# Antibody variants against Campylobacter acyl carrier protein

The target was acyl carrier protein from Campylobacter.

Target sequence: MQEITEILQSVRGDIDFTNATNLVSDGIITSFDILQIVMKLEEEFDIEIEPQYIEPENFNSAKAIKEMIEKLKNAN

Starting antibody Fv, numbered sequentially along each chain: VH: QVQLVQSGAEVKKPGASVKVSCKAFGYTFTDHIMHWVRQAPGQGLEWVGWILPDAGKTNYAQKFQGRVTMTRDTSISTAYMELSRLRSDDTAVYYCARMSVRYDPFDIWGQGTMVTVSS VL: DIQMTQSPSSVSASVGDRVTIACRASESIGNILNWYQQRPGKAPQLLIYAASNLESGVPSRFSGSGSGTDFTLTINSLQPEDFATYYCQQNESLKATFGGGTKLEIK

Modelled complex:
């Protein structure tokens, strides 16, 4: 969780991601931000995030991102 | 002046491939997702896919998966779309379009490239 | 995938008329709905983004409204240059889809 929050803040240092929700749904982060986050997550966790996972359900909170990462790591 | 300039019209036979280029002017090429959209004669707009120019990451519409390849050369601010195994229903004008970072509209479009596939 | 249904497919109108074009999404897209104008032989041009925001340089006779699944483009007091084809587009989750288009013709 802390690793994920650090990655998010490295892309958008102006946002407190600790309890933020609806990041995508409310336009708090842009699609460009999401792709930058995806690249950093792929590097940090040595995973591949296929484009079908780029959905509001997966990116609306740090918790949602964590759950997506855990799912992707277990599928290996 | 912000603009996208595409390569010229192409005539191809069924089974061939085509590669369309799109050169960006007046903005930082790597700061915006580039989309490709096509329009068959007399028809509507059909999304083909996008490329993230910095990393080269792509996403394609299901209809084109396996036949389309999007690439770029960041040193000349140019995006490419290659469509293989052409058939007559691929005849269309192909547009590149820049995505705005705010709410993701396509705010700048290329002039279009007519691709004609005929026997 | 999100389907966009646009109506009517064509409309005939006179200069000075008020025209309304509807766009419906198959599931909620919030306000991430864009409108484009395409004049014959030209590339599309952005008119409205995020349902209701006019792109720079777009005349104020154009307006957009709606959220969720139902959206509307309104053109007040049609001008000769407004006779074109209009497309709605959603781009939620970077999987863009367009409506079928509405051709606006001079009566």
């Amino acid at each position: 969780m802390q690793e994920i929050t650090e990655i998010l803040q490295s892309v958008r240092g102006d946002i407190d991601f600790t309890n933020a929700t609806n990041l995508v749904s409310d336009g708090i982060i842009t699609s460009f931000d999401i792709l930058q986050i995806v690249m950093k997550l792929e590097e940090e966790f040595d995973i591949e995030i296929e484009p079908q996972y780029i959905e509001p359900e997966n990116f609306n909170s740090a918790k949602a991102i964590k759950e997506m990462i855990e799912k992707l790591k277990n599928a290996n | 002046q912000v603009q996208l300039v595409q390569s010229g019209a192409e005539v191809k036979k069924p089974g061939a491939s085509v590669k369309v280029s799109c050169k960006a002017f007046g903005y930082t090429f790597t700061d915006h997702i580039m989309h490709w959209v096509r329009q068959a004669p007399g028809q509507g707009l059909e999304w083909v896919g996008w490329i993230l120019p910095d990393a080269g990451k792509t996403n394609y519409a299901q209809k084109f998966q396996g036949r389309v390849t999007m690439t770029r050369d960041t040193s000349i601010s140019t995006a490419y779309m290659e469509l293989s195994r052409l058939r007559s229903d691929d005849t269309a004008v192909y547009y590149c379009a820049r995505m705005s970072v705010r709410y993701d509209p396509f705010d700048i479009w290329g002039q279009g490239t007519m691709v004609t596939v005929s026997s | 995938d999100i389907q966009m249904t646009q109506s009517p497919s064509s409309v005939s109108a006179s200069v000075g008329d008020r025209v309304t074009i509807a766009c419906r999404a198959s599931e909620s897209i919030g306000n991430i709905l864009n409108w484009y104008q395409q004049r014959p032989g030209k590339a599309p041009q952005l008119l409205i983004y995020a349902a209701s925001n006019l792109e720079s340089g777009v005349p104020s006779r154009f307006s957009g409204s709606g959220s969720g699944t139902d959206f509307t483009l309104t053109i007040n007091s049609l001008q000769p240059e407004d006779f074109a084809t209009y497309y709605c587009q959603q781009n939620e989750s970077l999987k863009a889809t367009f409506g079928g288009g509405t051709k606006l013709e001079i009566k």

All structures and outcomes were computational predictions, untested by experiment.

## Light-chain S93D

The first trial replaced Ser93 of CDR-L3, which grazed target Ile54, Glu55 and Pro56. With S93D, predicted affinity fell, and the starting design remained the current lead. No reliable pose emerged; repulsion between the new carboxylate and target Glu55 was a plausible cause.

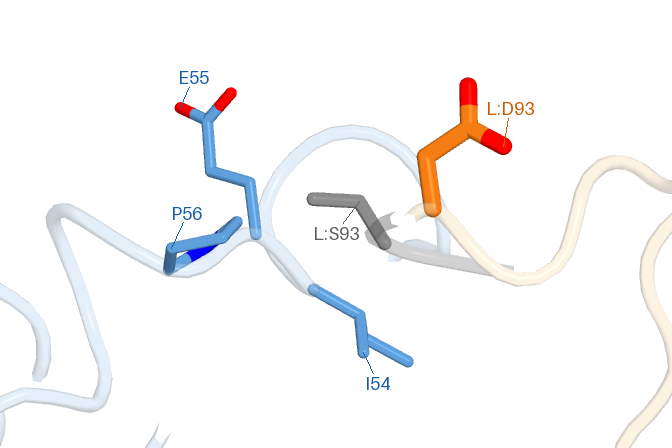
Light-chain S93D is shown with target Ile54, Glu55 and Pro56 (old side chain gray, new orange, target blue). Here and below, any dashes link polar atoms that lie close in one sampled model; the discussion ignores those that don't recur across predictions.

## Light-chain S93N

The same lightly contacting serine was next changed to asparagine. In the S93N variant, predicted recognition was about the same, and the replacement was not kept. Asn93 brushed only target Ile54. Since asparagine resembles aspartate in size, the earlier loss probably reflected charge.

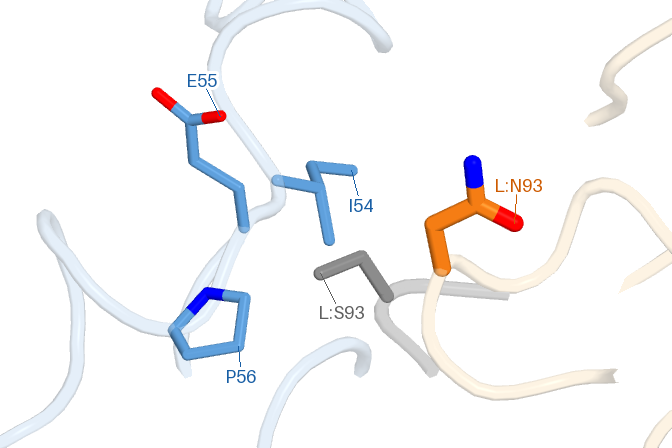
Light-chain S93N is shown with target Ile54, Glu55 and Pro56.

## Light-chain L94G

Leu94 of CDR-L3 rested against target Ser31 and Leu35. Once L94G was introduced, the modeled interaction weakened. The pose became uncertain, perhaps because glycine removed nonpolar packing and loosened the loop.

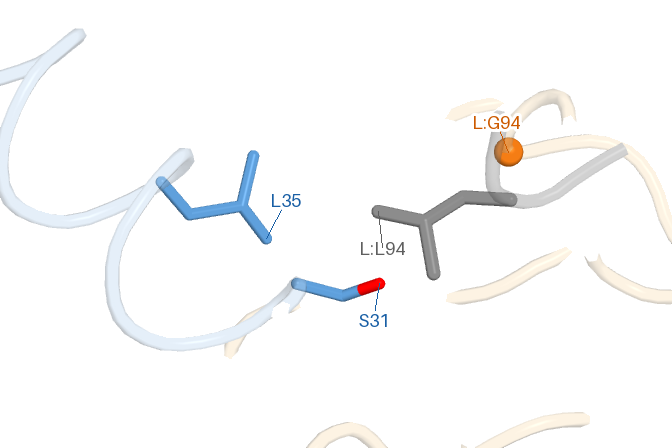
Light-chain L94G is overlaid on the current lead's pose, with target Ser31 and Leu35.

## Light-chain L94Y

Tyrosine was then tried in place of that leucine, facing target Ser31 and Leu35. L94Y was flagged for a predicted affinity loss, and leucine stayed. The variant could not be placed confidently. Together with the glycine result, this suggested a site suited to a medium-sized aliphatic group.

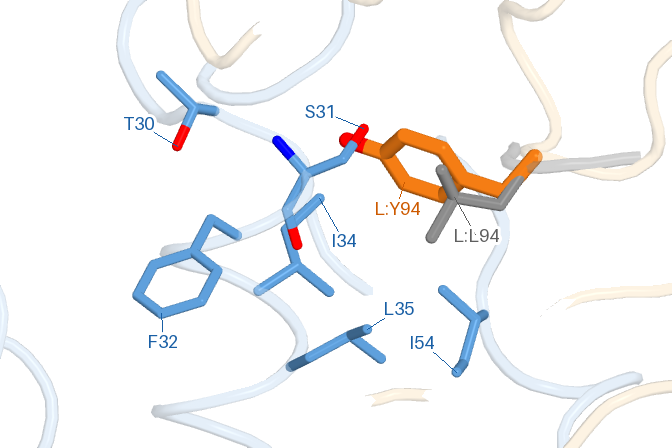
Light-chain L94Y is overlaid on the current lead's pose, with target residues including Ser31, Leu35 and Ile54.

## Heavy-chain L52A

Leu52 of CDR-H2 lay against a helical patch formed by target Phe32, Leu35 and Met39. When L52A was modeled, the complex was destabilized. No dependable pose remained, and alanine was probably too short to cover this hydrophobic surface.

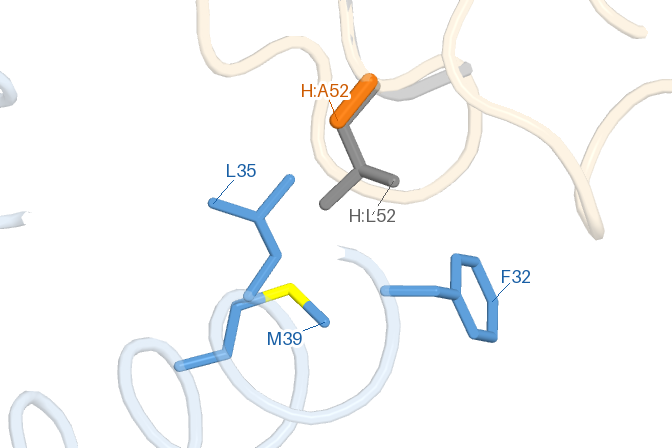
Heavy-chain L52A is shown with target Phe32, Leu35 and Met39.

## Heavy-chain T30I

Thr30 of CDR-H1 made only glancing contact with target Phe32. With the binder carrying T30I, predicted affinity held roughly steady, and the current lead was retained. Isoleucine made the same marginal contact, apparently too peripheral for added hydrophobicity to matter.

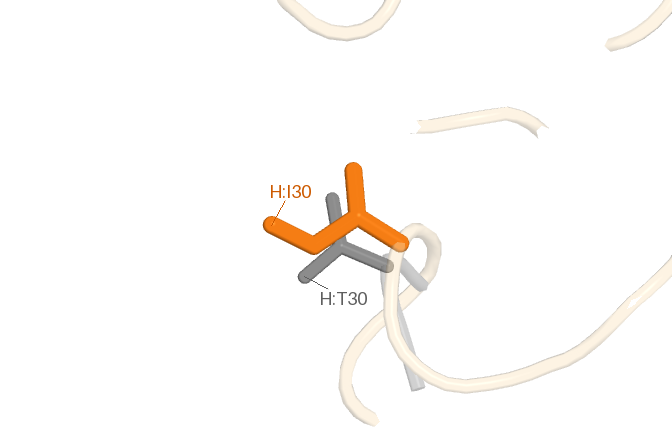
Heavy-chain T30I is shown, with no target residue close enough to draw.

## Heavy-chain D54Y

Asp54 of CDR-H2 just reached target Gln36. In the D54Y variant, predicted recognition was poorer, and the replacement was dropped. The pose was unresolved, possibly because a bulky, rigid ring fitted badly beside the target helix.

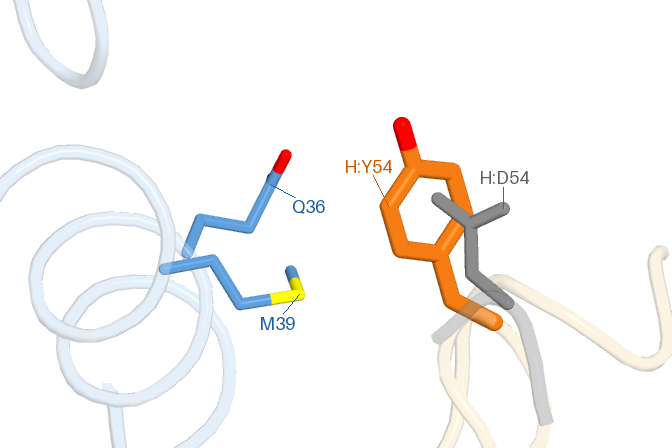
Heavy-chain D54Y is shown with target Gln36 and Met39.

## Heavy-chain T58V

Thr58 of CDR-H2 skimmed target Pro51. Once T58V was introduced, the modeled interaction persisted at about the same strength, so threonine stayed. The similarly shaped valine kept that faint contact. Elsewhere, heavy-chain Val101 gained packing against target Phe32 and heavy-chain Asp104 against target Ser31, while heavy-chain Leu52 lost its packing against Phe32. These changes may have offset one another.

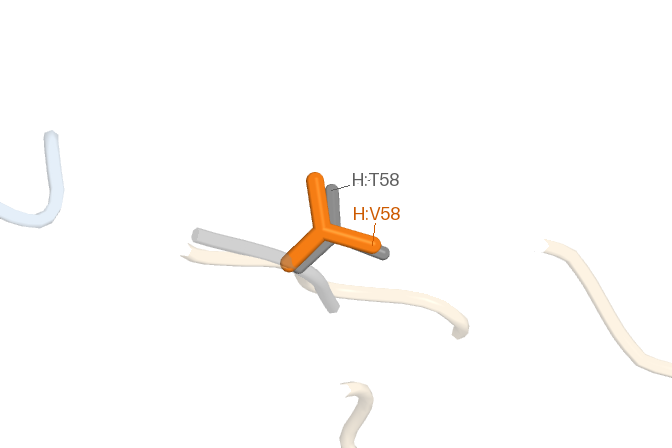
Heavy-chain T58V is shown, with no target residue close enough to draw.

## Light-chain E92T

Glu92 of CDR-L3 lightly touched target Pro56. E92T registered as roughly neutral for predicted affinity and was not carried forward. Threonine made no consistent target contact, and the pose shifted. Heavy-chain Met99 and Val101 took over from heavy-chain Leu52 against target Phe32, and heavy-chain Asp104 gained a hydrogen bond to the backbone of target Ser31. The gains and losses apparently balanced.

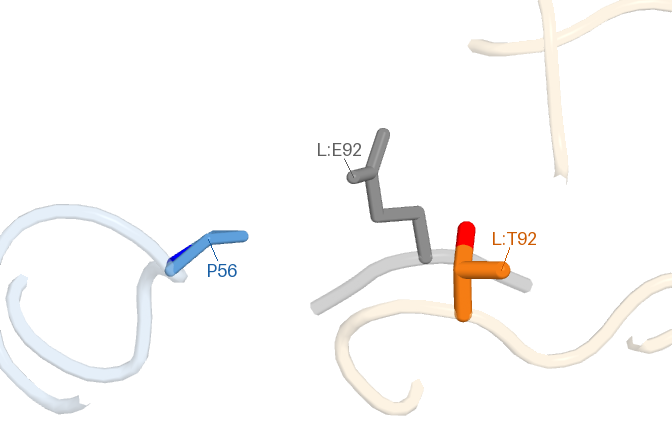
Light-chain E92T is shown with target Pro56.

## Heavy-chain D104Y

Asp104 of CDR-H3 formed a hydrogen bond with target Ser31. When D104Y was modeled, the complex was less stable, so aspartate was retained. No clear binding geometry emerged. A compact carboxylate is a good partner for a serine hydroxyl, and tyrosine probably forfeited that bond while crowding the site.

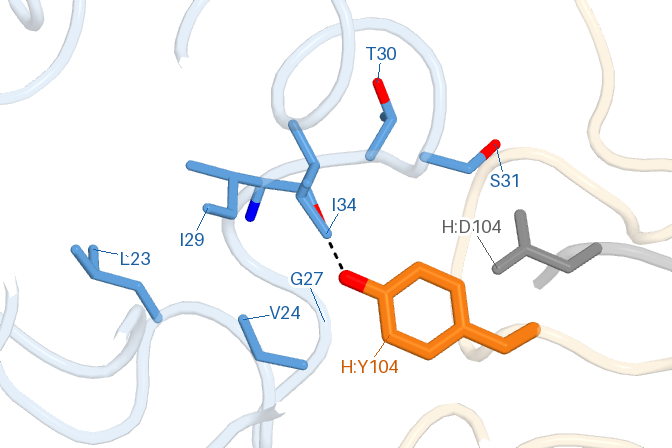
Heavy-chain D104Y is shown with target residues including Val24, Thr30, Ser31 and Ile34.

## Heavy-chain L52R

This trial returned to Leu52, which covered target Phe32, Leu35 and Met39. With the binder carrying L52R, predicted affinity fell. The variant had no trustworthy pose. Arginine had the length that alanine lacked, but burying its charge against a nonpolar patch was likely costly.

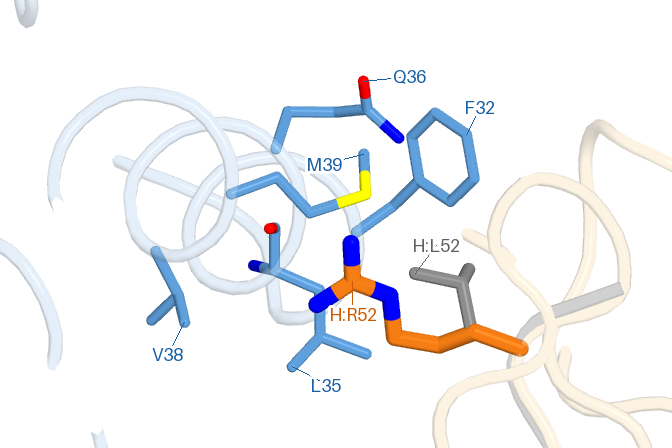
Heavy-chain L52R is overlaid on the current lead's pose, with target residues including Phe32, Leu35 and Met39.

## Heavy-chain H32D

His32 of CDR-H1 sat at the edge of target Phe32. In the H32D variant, predicted recognition was poorer, and the starting design remained the current lead. The pose was uncertain, and so slight an original contact did not readily explain the loss. An added negative charge may have been unfavorable near a hydrophobic residue on an acidic target.

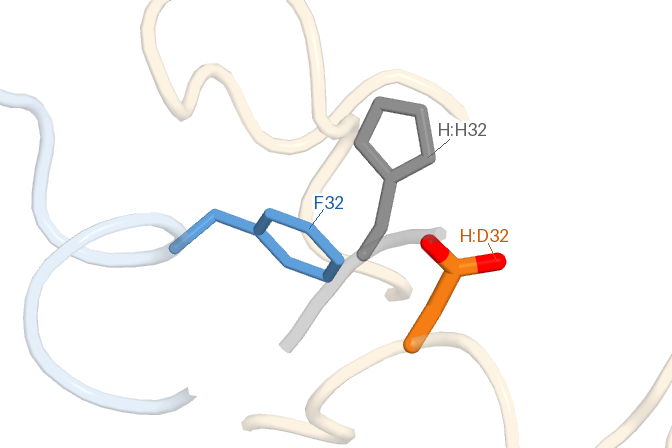
Heavy-chain H32D is shown with target Phe32.

## Heavy-chain K57R

Lys57 of CDR-H2 formed a salt bridge with target Glu42. Once K57R was introduced, the modeled interaction strengthened, and this variant became the current lead. Arginine preserved the salt bridge and added a hydrogen bond to the backbone of target Ile49. Its guanidinium group offers several donors, which probably let one side chain hold both the helix and the nearby loop.

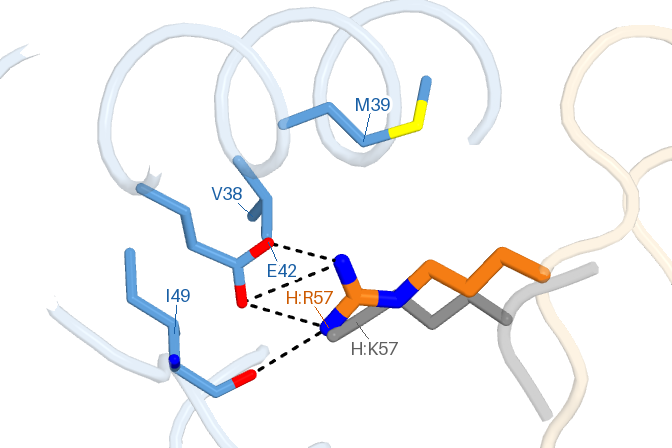
Heavy-chain K57R is shown with target Val38, Met39, Glu42 and Ile49.

## Heavy-chain L52D

On the K57R background, aspartate replaced the leucine lying against target Phe32, Leu35 and Met39. L52D was flagged for a large predicted affinity loss and was discarded. No reliable pose was found. Being both short and charged, aspartate seemed to combine the drawbacks of alanine and arginine at this position.

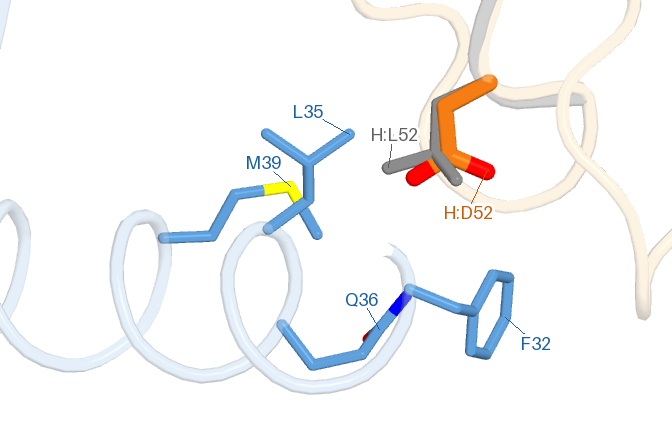
Heavy-chain L52D is overlaid on the current lead's pose, with target Phe32, Leu35, Gln36 and Met39.

## Heavy-chain W50P

Trp50 of CDR-H2 pressed against target Leu35. When W50P was modeled, the complex was severely destabilized, and tryptophan stayed. The binder could no longer be positioned with confidence. Proline removed a broad aromatic surface and, with its constrained backbone, may also have distorted the base of CDR-H2.

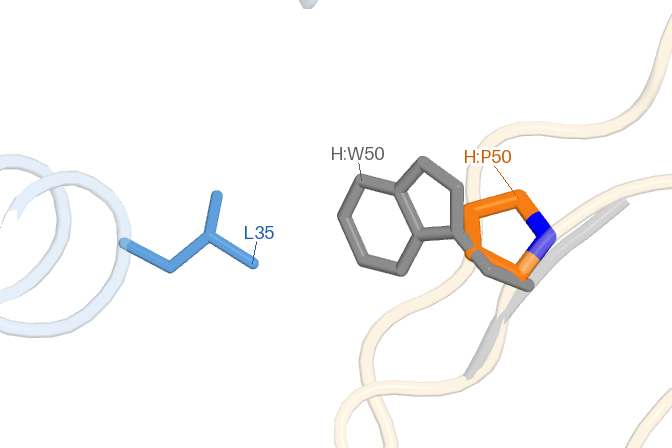
Heavy-chain W50P is overlaid on the current lead's pose, with target Leu35.

## Light-chain I32R

Ile32 of CDR-L1 had no persistent contact with the target. With the binder carrying I32R, predicted affinity rose sharply, and the replacement joined heavy-chain K57R in the current lead. Arginine grazed target Val24, Ser25 and Gly27, while heavy-chain Ile33 gained packing against target Ser31.

These modest contacts did not fully account for so large a gain. Electrostatic attraction may have contributed, since the target is acidic and this loop includes Asp26, although no salt bridge to it was seen.

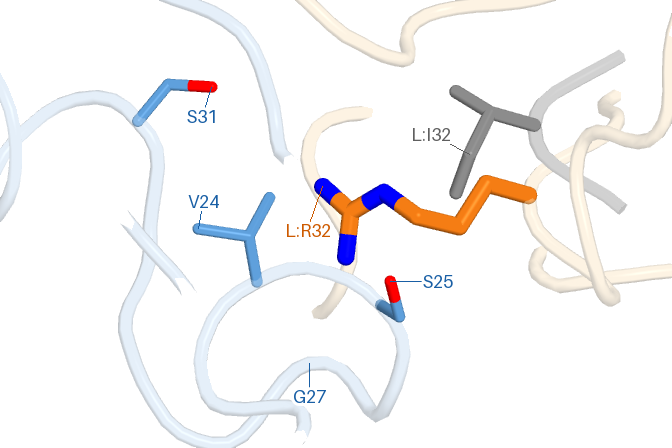
Light-chain I32R is shown with target Val24, Ser25, Gly27 and Ser31.

## Heavy-chain D54Q

Glutamine replaced Asp54 of CDR-H2, which made only marginal contact with target Gln36. In the D54Q variant, predicted recognition was better, and the replacement was kept. Gln54 formed a hydrogen bond with target Gln36. A flexible, neutral amide probably reached this partner more easily than aspartate did. Removing the charge alone seemed insufficient, because tyrosine had also done so and fared worse, albeit on the starting background.

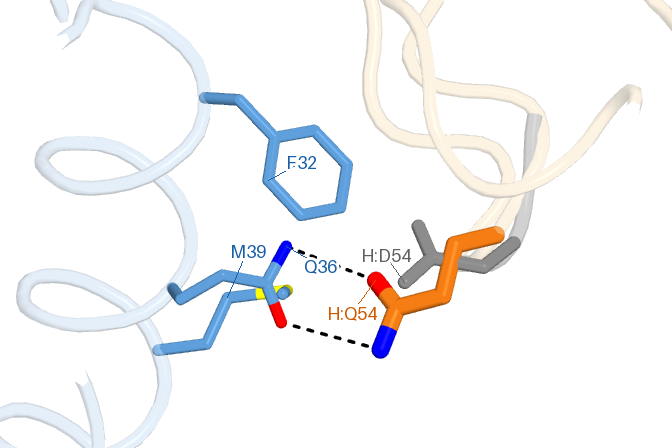
Heavy-chain D54Q is shown with target Phe32, Gln36 and Met39.

## Heavy-chain D54Q+K57R with light-chain I32R

The best design combined heavy-chain D54Q+K57R with light-chain I32R. It ranked far above the starting design in the predictions, and its interface was modeled with confidence.

Final sequence: VH: QVQLVQSGAEVKKPGASVKVSCKAFGYTFTDHIMHWVRQAPGQGLEWVGWILPQAGRTNYAQKFQGRVTMTRDTSISTAYMELSRLRSDDTAVYYCARMSVRYDPFDIWGQGTMVTVSS VL: DIQMTQSPSSVSASVGDRVTIACRASESIGNRLNWYQQRPGKAPQLLIYAASNLESGVPSRFSGSGSGTDFTLTINSLQPEDFATYYCQQNESLKATFGGGTKLEIK

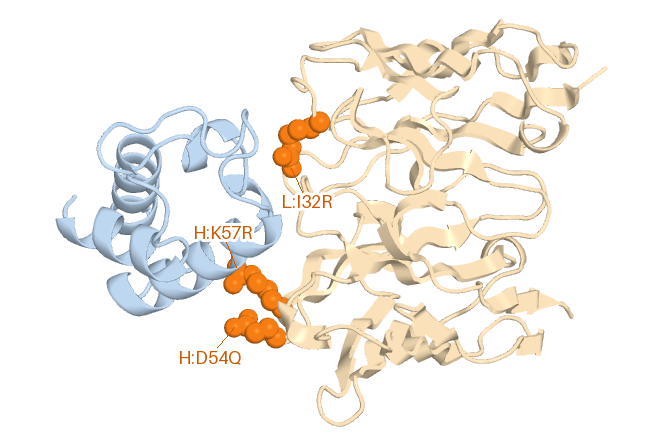
The whole final complex is shown with the target pale blue, the binder pale orange and the side chains that differ from the start as orange spheres.

The predictions favored a hydrophobic core over the target helix bearing Ser31, Phe32, Leu35 and Met39. Heavy-chain Ile33, Trp50, Leu52 and Ala55 supplied it together with light-chain Leu94, and every replacement tried for the tryptophan or either leucine was unfavorable.

Around that core, they favored matched polar groups on the heavy chain: aspartate at 104 for target Ser31, glutamine at 54 for target Gln36, and arginine at 57 for target Glu42 and the Ile49 backbone. Arginine was also preferred at light-chain 32, beside the target loop from Val24 to Gly27. Heavy-chain Asn59 and light-chain Glu92 and Ser93 completed the rim along target Pro51 to Pro56. Heavy-chain 30 and 58 and light-chain 92 and 93 each tolerated an uncharged replacement without benefit.

The predictions argued against shrinking or charging the core side chains, placing proline at heavy-chain 50, putting tyrosine at heavy-chain 54 or 104 or light-chain 94, and adding acidic groups at heavy-chain 32 or light-chain 93.